The target is a helix-turn-helix domain-containing protein from Xanthomonas phaseoli.

Target sequence: MPSRPARARPPSKARLVFAANVKNARREQDLLQKDLHERTGLSLAYLSDVERGKANISIDNADLIARALGRPLHQLLNPCQQQLQTDPP

Starting nanobody, numbered sequentially along the chain: EVQLVESGGGLVQTGDSLRLSCAASGSDYDFQYMAWFRQAPGKQRELVARVRLGGSTKYADFAKVRFTISRDTAKQTVYLQMSSLRPEDTAVYYCAVVQADERYWGQGTQVTVSS

The predicted pose of the binder on its target:
Amino acid sequence: MPSRPARARPPSKARLVFAANVKNARREQDLLQKDLHERTGLSLAYLSDVERGKANISIDNADLIARALGRPLHQLLNPCQQQLQTDPP
Amino acid sequence: EVQLVESGGGLVQTGDSLRLSCAASGSDYDFQYMAWFRQAPGKQRELVARVRLGGSTKYADFAKVRFTISRDTAKQTVYLQMSSLRPEDTAVYYCAVVQADERYWGQGTQVTVSS
Repeated sequence: MPSRPARARPPSKARLVFAANVKNARREQDLLQKDLHERTGLSLAYLSDVERGKANISIDNADLIARALGRPLHQLLNPCQQQLQTDPP
Repeated sequence: EVQLVESGGGLVQTGDSLRLSCAASGSDYDFQYMAWFRQAPGKQRELVARVRLGGSTKYADFAKVRFTISRDTAKQTVYLQMSSLRPEDTAVYYCAVVQADERYWGQGTQVTVSS
């Protein structure tokens, strides 16, 4: 029977991509982590862990953050996202 | 589907004030920014002002002193307070919002400033 991987598994690339995209999108919108806390109800400590890639975030919590940032969740999981455009030309 | 409803345009005299409103609906997501553009006859559409989720604003040079953009995120509504209107402000004013890096436009509201 196959065994489950050990709990010491490194963070997935998807988690790290999400963490970076959330941080970048938040900063581009001039939002503080406090503002995300108020918009999502997620604690400041949890949001900090999310942006540092330390939280194993649920899909529902990731979607809450995505909605608060004005981006669909799939965009925040896209590793090719280099610069989020927020200003008109 | 995102829908935008503009209101508040009309015919006014030089020196008057107007307040434009634009209510956005049809999305579960907040908008990255909300904006006003304008297009005078024979000219390109140009930014008037935009406001981001965090409240920061950007204005075209002609608007910096006389116009104020504001946003009510709970109502998903953006406003443009226009003061000291001049004939060169005559244009169709368009509401715009951005979500998922996609821009959506309203149908526009006419502002006409007579001498």

All structures and outcomes here are computed predictions, not measurements.

Trial 1. Does G54E+D101E strengthen or weaken the complex with the target?

Prediction: It weakens it, and the starting design remains the parent sequence. Binder Gly54 in CDR2 makes a backbone hydrogen bond with target Gln29, while Asp101 in CDR3 forms a salt bridge with target Arg71. The variant cannot be placed reliably on the target. Glutamate may crowd the close approach that glycine allows, but the two swaps cannot be judged separately.

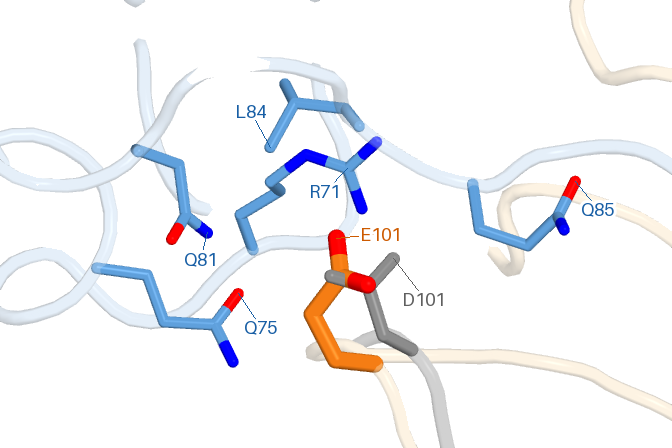
D101E is overlaid on the parent's pose near target Arg71, Gln75 and Gln81, with the old side chain gray, the new one orange and target residues blue. Each close-up shows one of several predicted models, with close polar atoms joined by dashes; the text goes by what most predictions agree on, which may be fewer bonds.

Trial 2. Does Y29G disrupt the binder's association with the target?

Prediction: Yes, association is disrupted. Binder Tyr29 in CDR1 lies against target Ala66, Arg67, Gly70, Arg71 and Pro72, where a helix runs into a loop. With glycine, no dependable binding arrangement emerges, which suggests that the ring's broad contact helps anchor the nanobody.

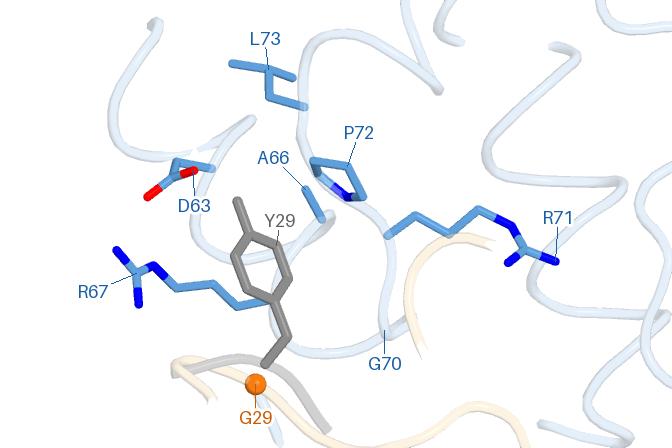
Y29G is overlaid on the parent's pose beside target Ala66, Arg67, Gly70, Arg71 and Pro72.

Trial 3. Would the R50G+L53Y variant bind better or worse than the parent sequence?

Prediction: Worse; expected binding drops. In the parent's CDR2, Arg50 pairs with target Asp87 and rests on Pro88, while binder Leu53 nestles among target Gln29, Leu31, Arg39 and Leu69. The variant's placement is uncertain. Losing the charge pair, forcing a larger ring into the leucine's space, or both could be responsible.

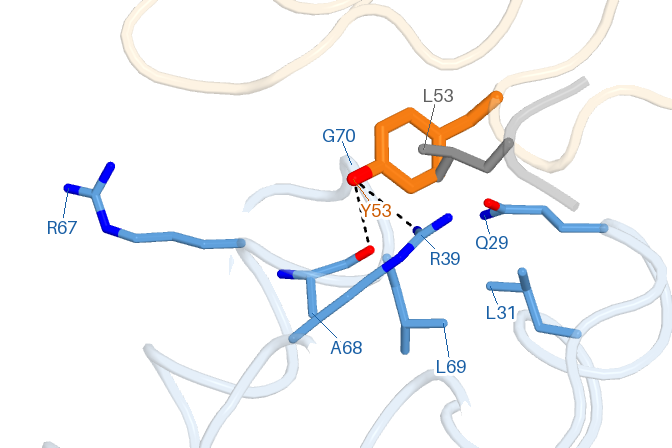
L53Y is shown with target Gln29, Leu31, Arg39 and Leu69.

Trial 4. Does binding rise after R52N?

Prediction: Yes, modelled binding rises sharply, and R52N enters the parent sequence. Binder Arg52 in CDR2 forms salt bridges with target Asp30 and Asp87 and a hydrogen bond to the Glu28 backbone. Asparagine instead sits against target Gln29 and hydrogen bonds to its backbone and to target Asp30. Binder Gln32 also gains contact with target Gly70. A short, neutral polar group apparently fits this helix end better than a long charged one, even at the cost of salt bridges.

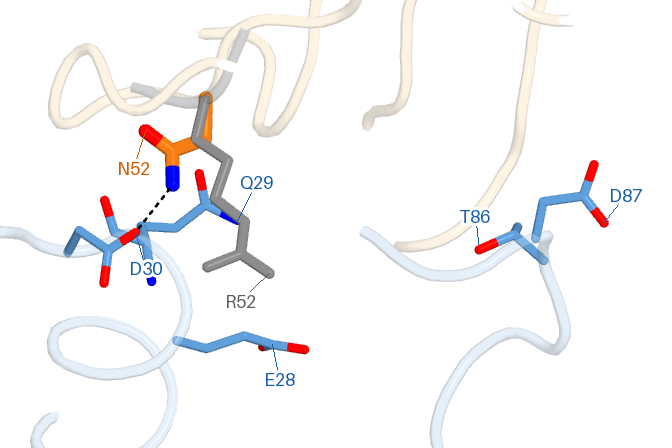
R52N is shown with target Glu28, Gln29, Asp30 and Asp87.

Trial 5. Would D30S+N52R hurt how this binder sticks to the target?

Prediction: Yes, it should hurt, so neither swap is kept. In CDR1, replacing binder Asp30 with serine removes a salt bridge to target Arg39, preserves the backbone bond with Arg67 and adds a hydrogen bond to the Ala68 backbone. Binder Arg52 regains its salt bridges but gives up asparagine's hold on target Gln29. Given trial 4, that reversal is the likelier cause, and the serine's own effect is unresolved.

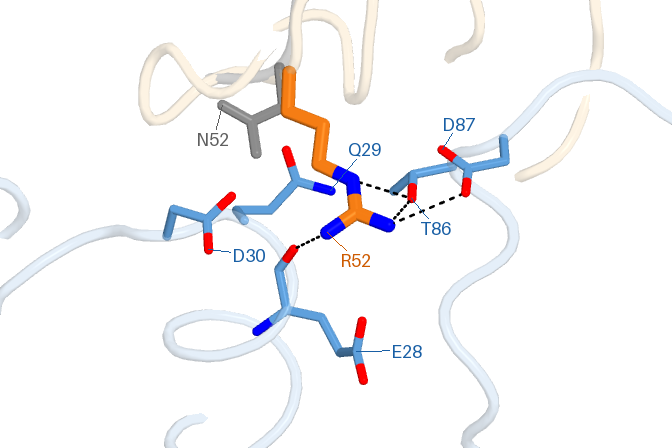
N52R is shown with target Glu28, Gln29, Asp30, Thr86 and Asp87.

Trial 6. Is the complex stronger or weaker with V98N+A100F?

Prediction: Stronger, and both CDR3 swaps join the parent sequence. Binder Ala100 touches target Pro72 and uses its backbone to hydrogen bond with Gly70 and Gln75. Phenylalanine trades those bonds for packing across target Gly70, Arg71 and Pro72, and binder Asp101 loses its salt bridge to Arg71. Binder position 98 only grazes the target, at Leu84 before and Pro88 after. The ring's wider coverage is a plausible source of the gain, although neither swap is tested alone.

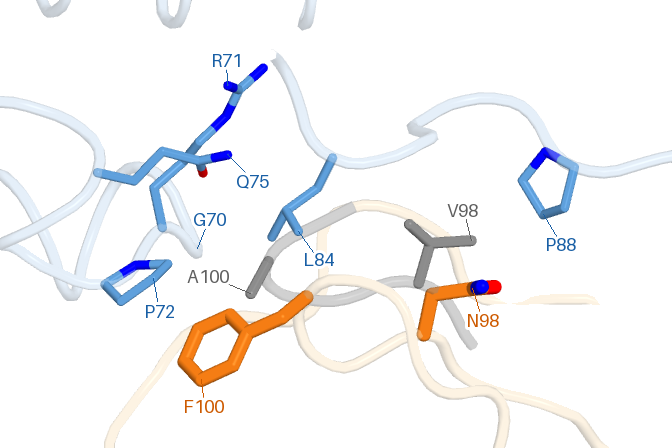
A100F and V98N are shown with target Gly70, Arg71, Pro72, Leu84 and Pro88.

Trial 7. Does Y29N+D30R disrupt association with the target?

Prediction: Yes, severely. The swaps remove the binder's Tyr29 ring from the target surface around Ala66 and Pro72, and put a positive charge where binder Asp30 pairs with target Arg39. No trustworthy model of the complex results, so lost packing and charge repulsion are only inferred from the parent.

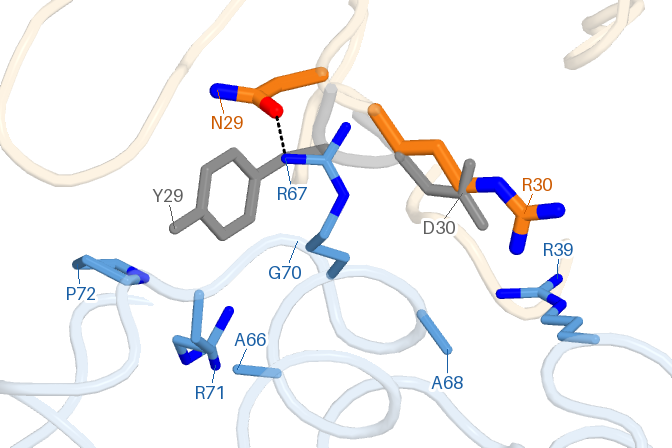
Y29N and D30R are shown with target Arg39, Ala66, Arg67 and Pro72.

Trial 8. If I order the D30P+S56K variant, should I expect better or worse binding than from the parent sequence?

Prediction: Worse; computed binding drops. Binder Pro30 touches target Gly70 but loses both the salt bridge with Arg39 and the backbone bond with Arg67. In CDR2, Lys56 still lies against target Asp30, without the hydrogen bond that serine makes. Binder Tyr29 and Gln32 also lose contacts, so proline, which is rigid and has no backbone NH, may distort CDR1. The lysine could contribute too.

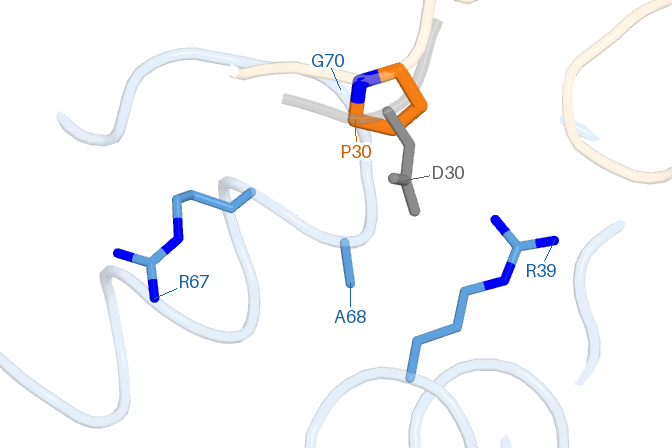
D30P is shown with target Arg39, Arg67, Ala68 and Gly70.

Trial 9. Does N52S+E102K raise binding?

Prediction: No, modelled binding falls steeply. Binder Asn52 rests on target Gln29 and hydrogen bonds to target Asp30, whereas Glu102 in CDR3 has no lasting contact with the target. The variant finds no convincing position. Serine may be too short to do asparagine's job, though an indirect effect of the charge reversal cannot be excluded.

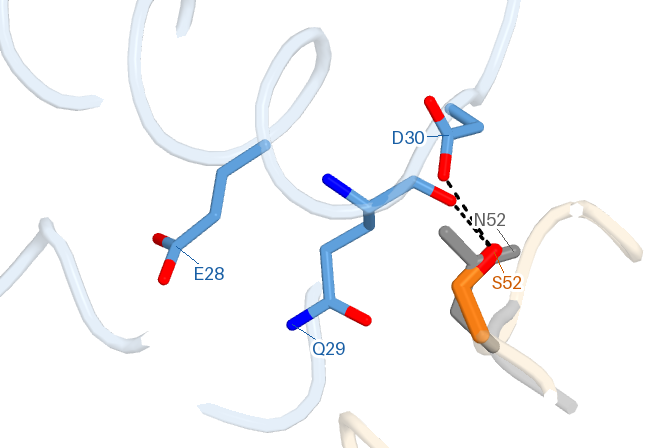
N52S is shown with target Glu28, Gln29 and Asp30.

Trial 10. Would Y33R+R50Y hurt the binder's hold on the target?

Prediction: Yes, it is expected to hurt badly. Both binder residues engage the target's C-terminal tail: Tyr33 in CDR1 lies along Thr86, Asp87 and Pro88, and Arg50 forms a salt bridge with Asp87. The variant's contacts cannot be established, but the ring and the positive charge do not appear able to trade places.

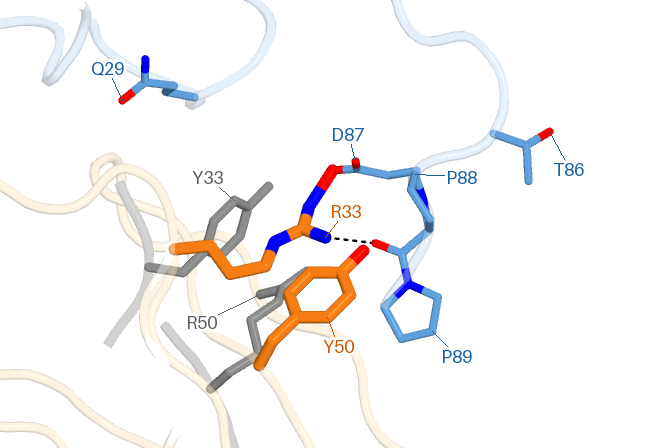
Y33R and R50Y are shown with target Gln29, Thr86, Asp87 and Pro88.

Trial 11. Does D28Y+D30S strengthen or weaken the complex?

Prediction: It strengthens it, and both swaps pass into the parent sequence. Binder Asp28 only brushes target Arg67, whereas Tyr28 packs against Asp63 and Arg67, hydrogen bonding to the first and, through its backbone, to the second. Binder Ser30 gives up the salt bridge with target Arg39 but keeps the backbone pairing with Arg67 and adds a hydrogen bond to that backbone. Fuller coverage of the helix by tyrosine may explain the gain, but the credit belongs to the pair.

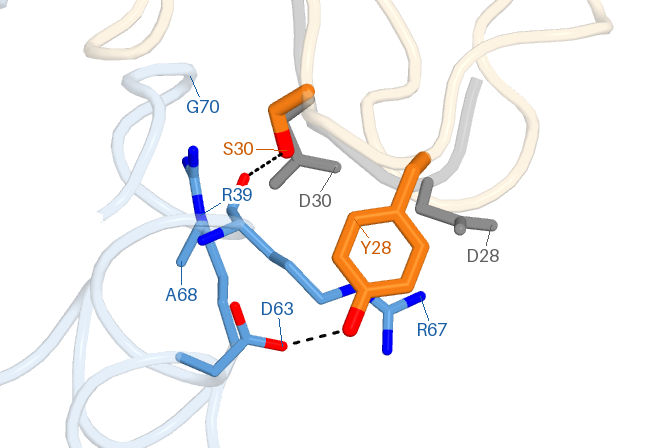
D28Y and D30S are shown with target Arg39, Asp63 and Arg67.

Trial 12. Does N98H disrupt the binder's association with the target?

Prediction: Yes, association suffers, so Asn98 stays. Histidine packs against target Pro88, which asparagine hardly reaches, and binder Arg50 gains packing on the same tail. However, binder Gln32 loses its hydrogen bond to the target's Leu69 backbone, and binder Tyr33 loses its bond to target Gln29 and its packing on Thr86. The larger side chain seems to gain contact at the expense of more useful interactions.

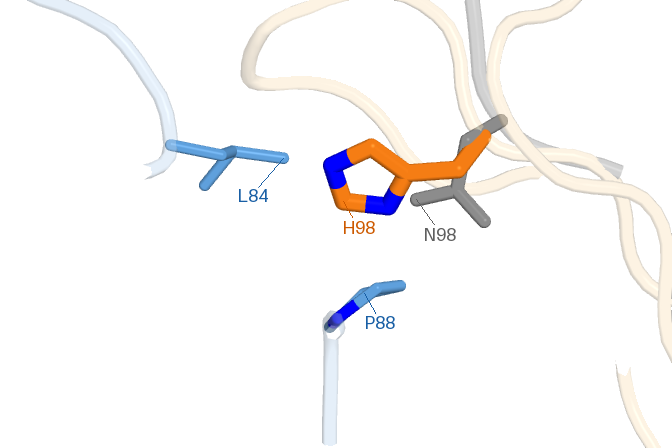
N98H is shown with target Leu84 and Pro88.

Trial 13. Does binding rise after Y29N?

Prediction: No, expected binding falls a long way. Binder Tyr29 still covers target Ala66, Arg67 and Gly70 through Pro72 in the parent, and with asparagine the complex has no well-defined arrangement. Together with Y29G, this points to a need for the large ring. It also shows that the loss in trial 7 need not come from D30R.

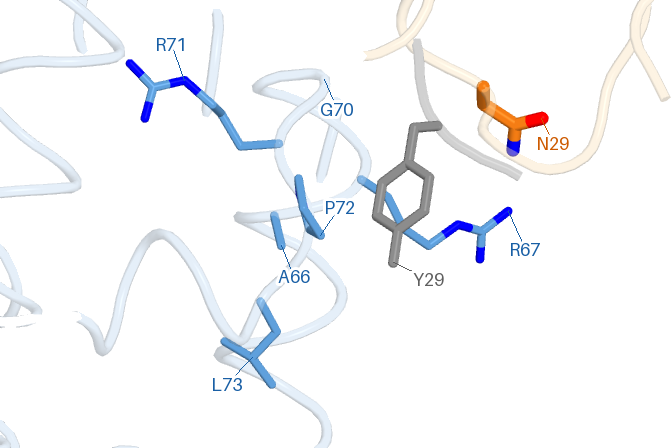
Y29N is overlaid on the parent's pose beside target Ala66, Arg67, Gly70, Arg71 and Pro72.

Trial 14. Would Y33N hurt how the nanobody sticks to the target?

Prediction: Yes, it should hurt a great deal. Binder Tyr33 bridges target Gln29 and the tail from Thr86 to Pro88, through both packing and hydrogen bonds. Asparagine bonds to target Asp87 and the Pro88 backbone, but the packing and the link to Gln29 disappear. Polar contacts alone apparently cannot replace a ring that spans both regions.

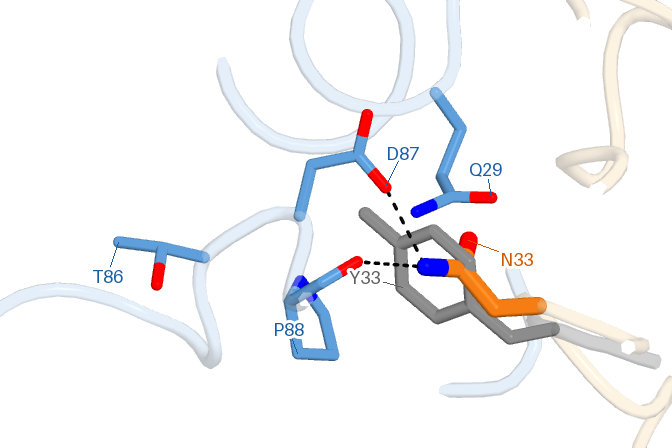
Y33N is shown with target Gln29, Thr86, Asp87 and Pro88.

Trial 15. Would a Y28D+S30T variant bind better or worse than the parent sequence?

Prediction: Much worse; computed binding drops heavily. Binder Asp28 forms a salt bridge with target Arg67 but lacks tyrosine's contacts with Asp63. Binder Thr30 hydrogen bonds to the backbone of target Ala68 and Gly70 as well as Arg67. Losing the ring may matter, as may threonine's branched shape, but the contacts do not explain so large a drop.

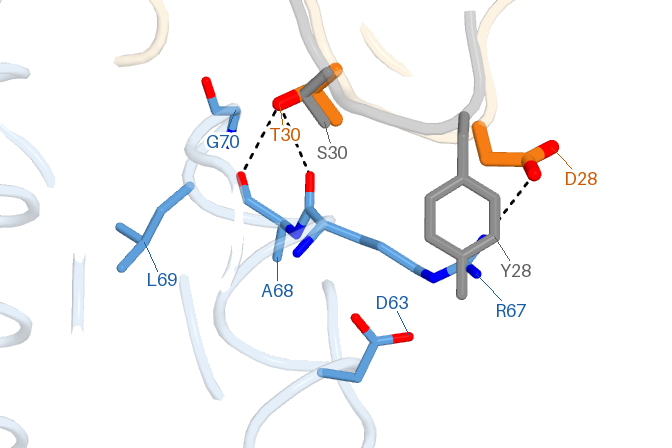
Y28D and S30T are shown with target Asp63, Arg67, Ala68 and Gly70.

Trial 16. Does L53E strengthen or weaken the complex?

Prediction: It weakens it greatly. Binder Leu53 sits against target Gln29, Leu31 and Leu69, while its backbone hydrogen bonds to Gln29 and Arg39. The glutamate variant has no reliable placement. Burying a charge between the target's leucines is probably too costly, even with Arg39 nearby.

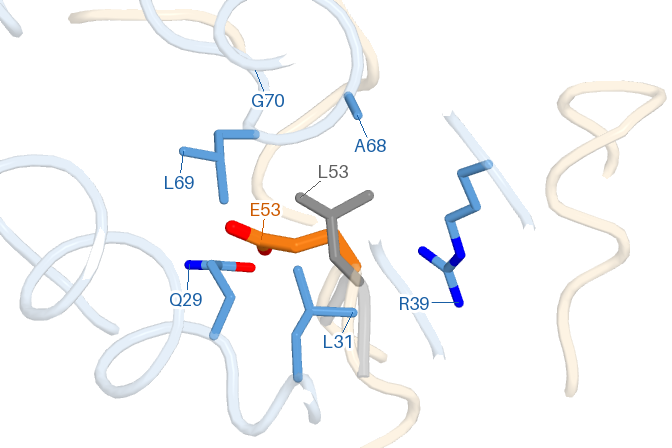
L53E is overlaid on the parent's pose among target Gln29, Leu31, Arg39 and Leu69.

The best design comes from trial 11. It carries D28Y+D30S+R52N+V98N+A100F, has a confidently modelled interface and is predicted to bind far better than the starting nanobody.

Final sequence: EVQLVESGGGLVQTGDSLRLSCAASGSYYSFQYMAWFRQAPGKQRELVARVNLGGSTKYADFAKVRFTISRDTAKQTVYLQMSSLRPEDTAVYYCAVNQFDERYWGQGTQVTVSS

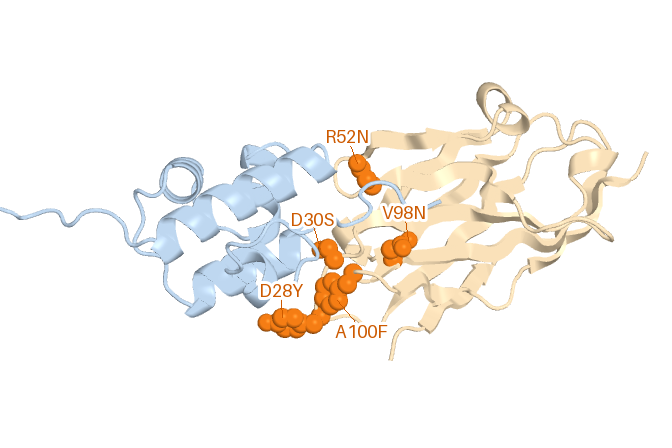
The final complex is shown with the target pale blue, the binder pale orange and the side chains that differ from the start as orange spheres.

The predictions favor aromatic side chains along the target's helix and loop from Asp63 to Pro72. Binder Tyr29 has the clearest support, while Tyr28 and Phe100 each arrive as half of a successful pair. They also favor binder Tyr33 spanning target Gln29 and the tail, with Arg50 pairing with target Asp87. In CDR2, position 52 is best served by a compact amide that bonds to target Gln29 and Asp30, and position 53 by leucine against target Leu31 and Leu69. Binder Ser30 and Gly54 supply backbone hydrogen bonds, though their preference for small residues rests on paired swaps.

The models argue against shrinking the binder's Tyr29 or Tyr33, and against arginine at 52, glutamate at 53 or histidine at 98, with proline at 30 also suspect. Extra salt bridges or hydrogen bonds alone do not ensure better predicted binding, which tends to follow close packing supported by well-placed polar groups.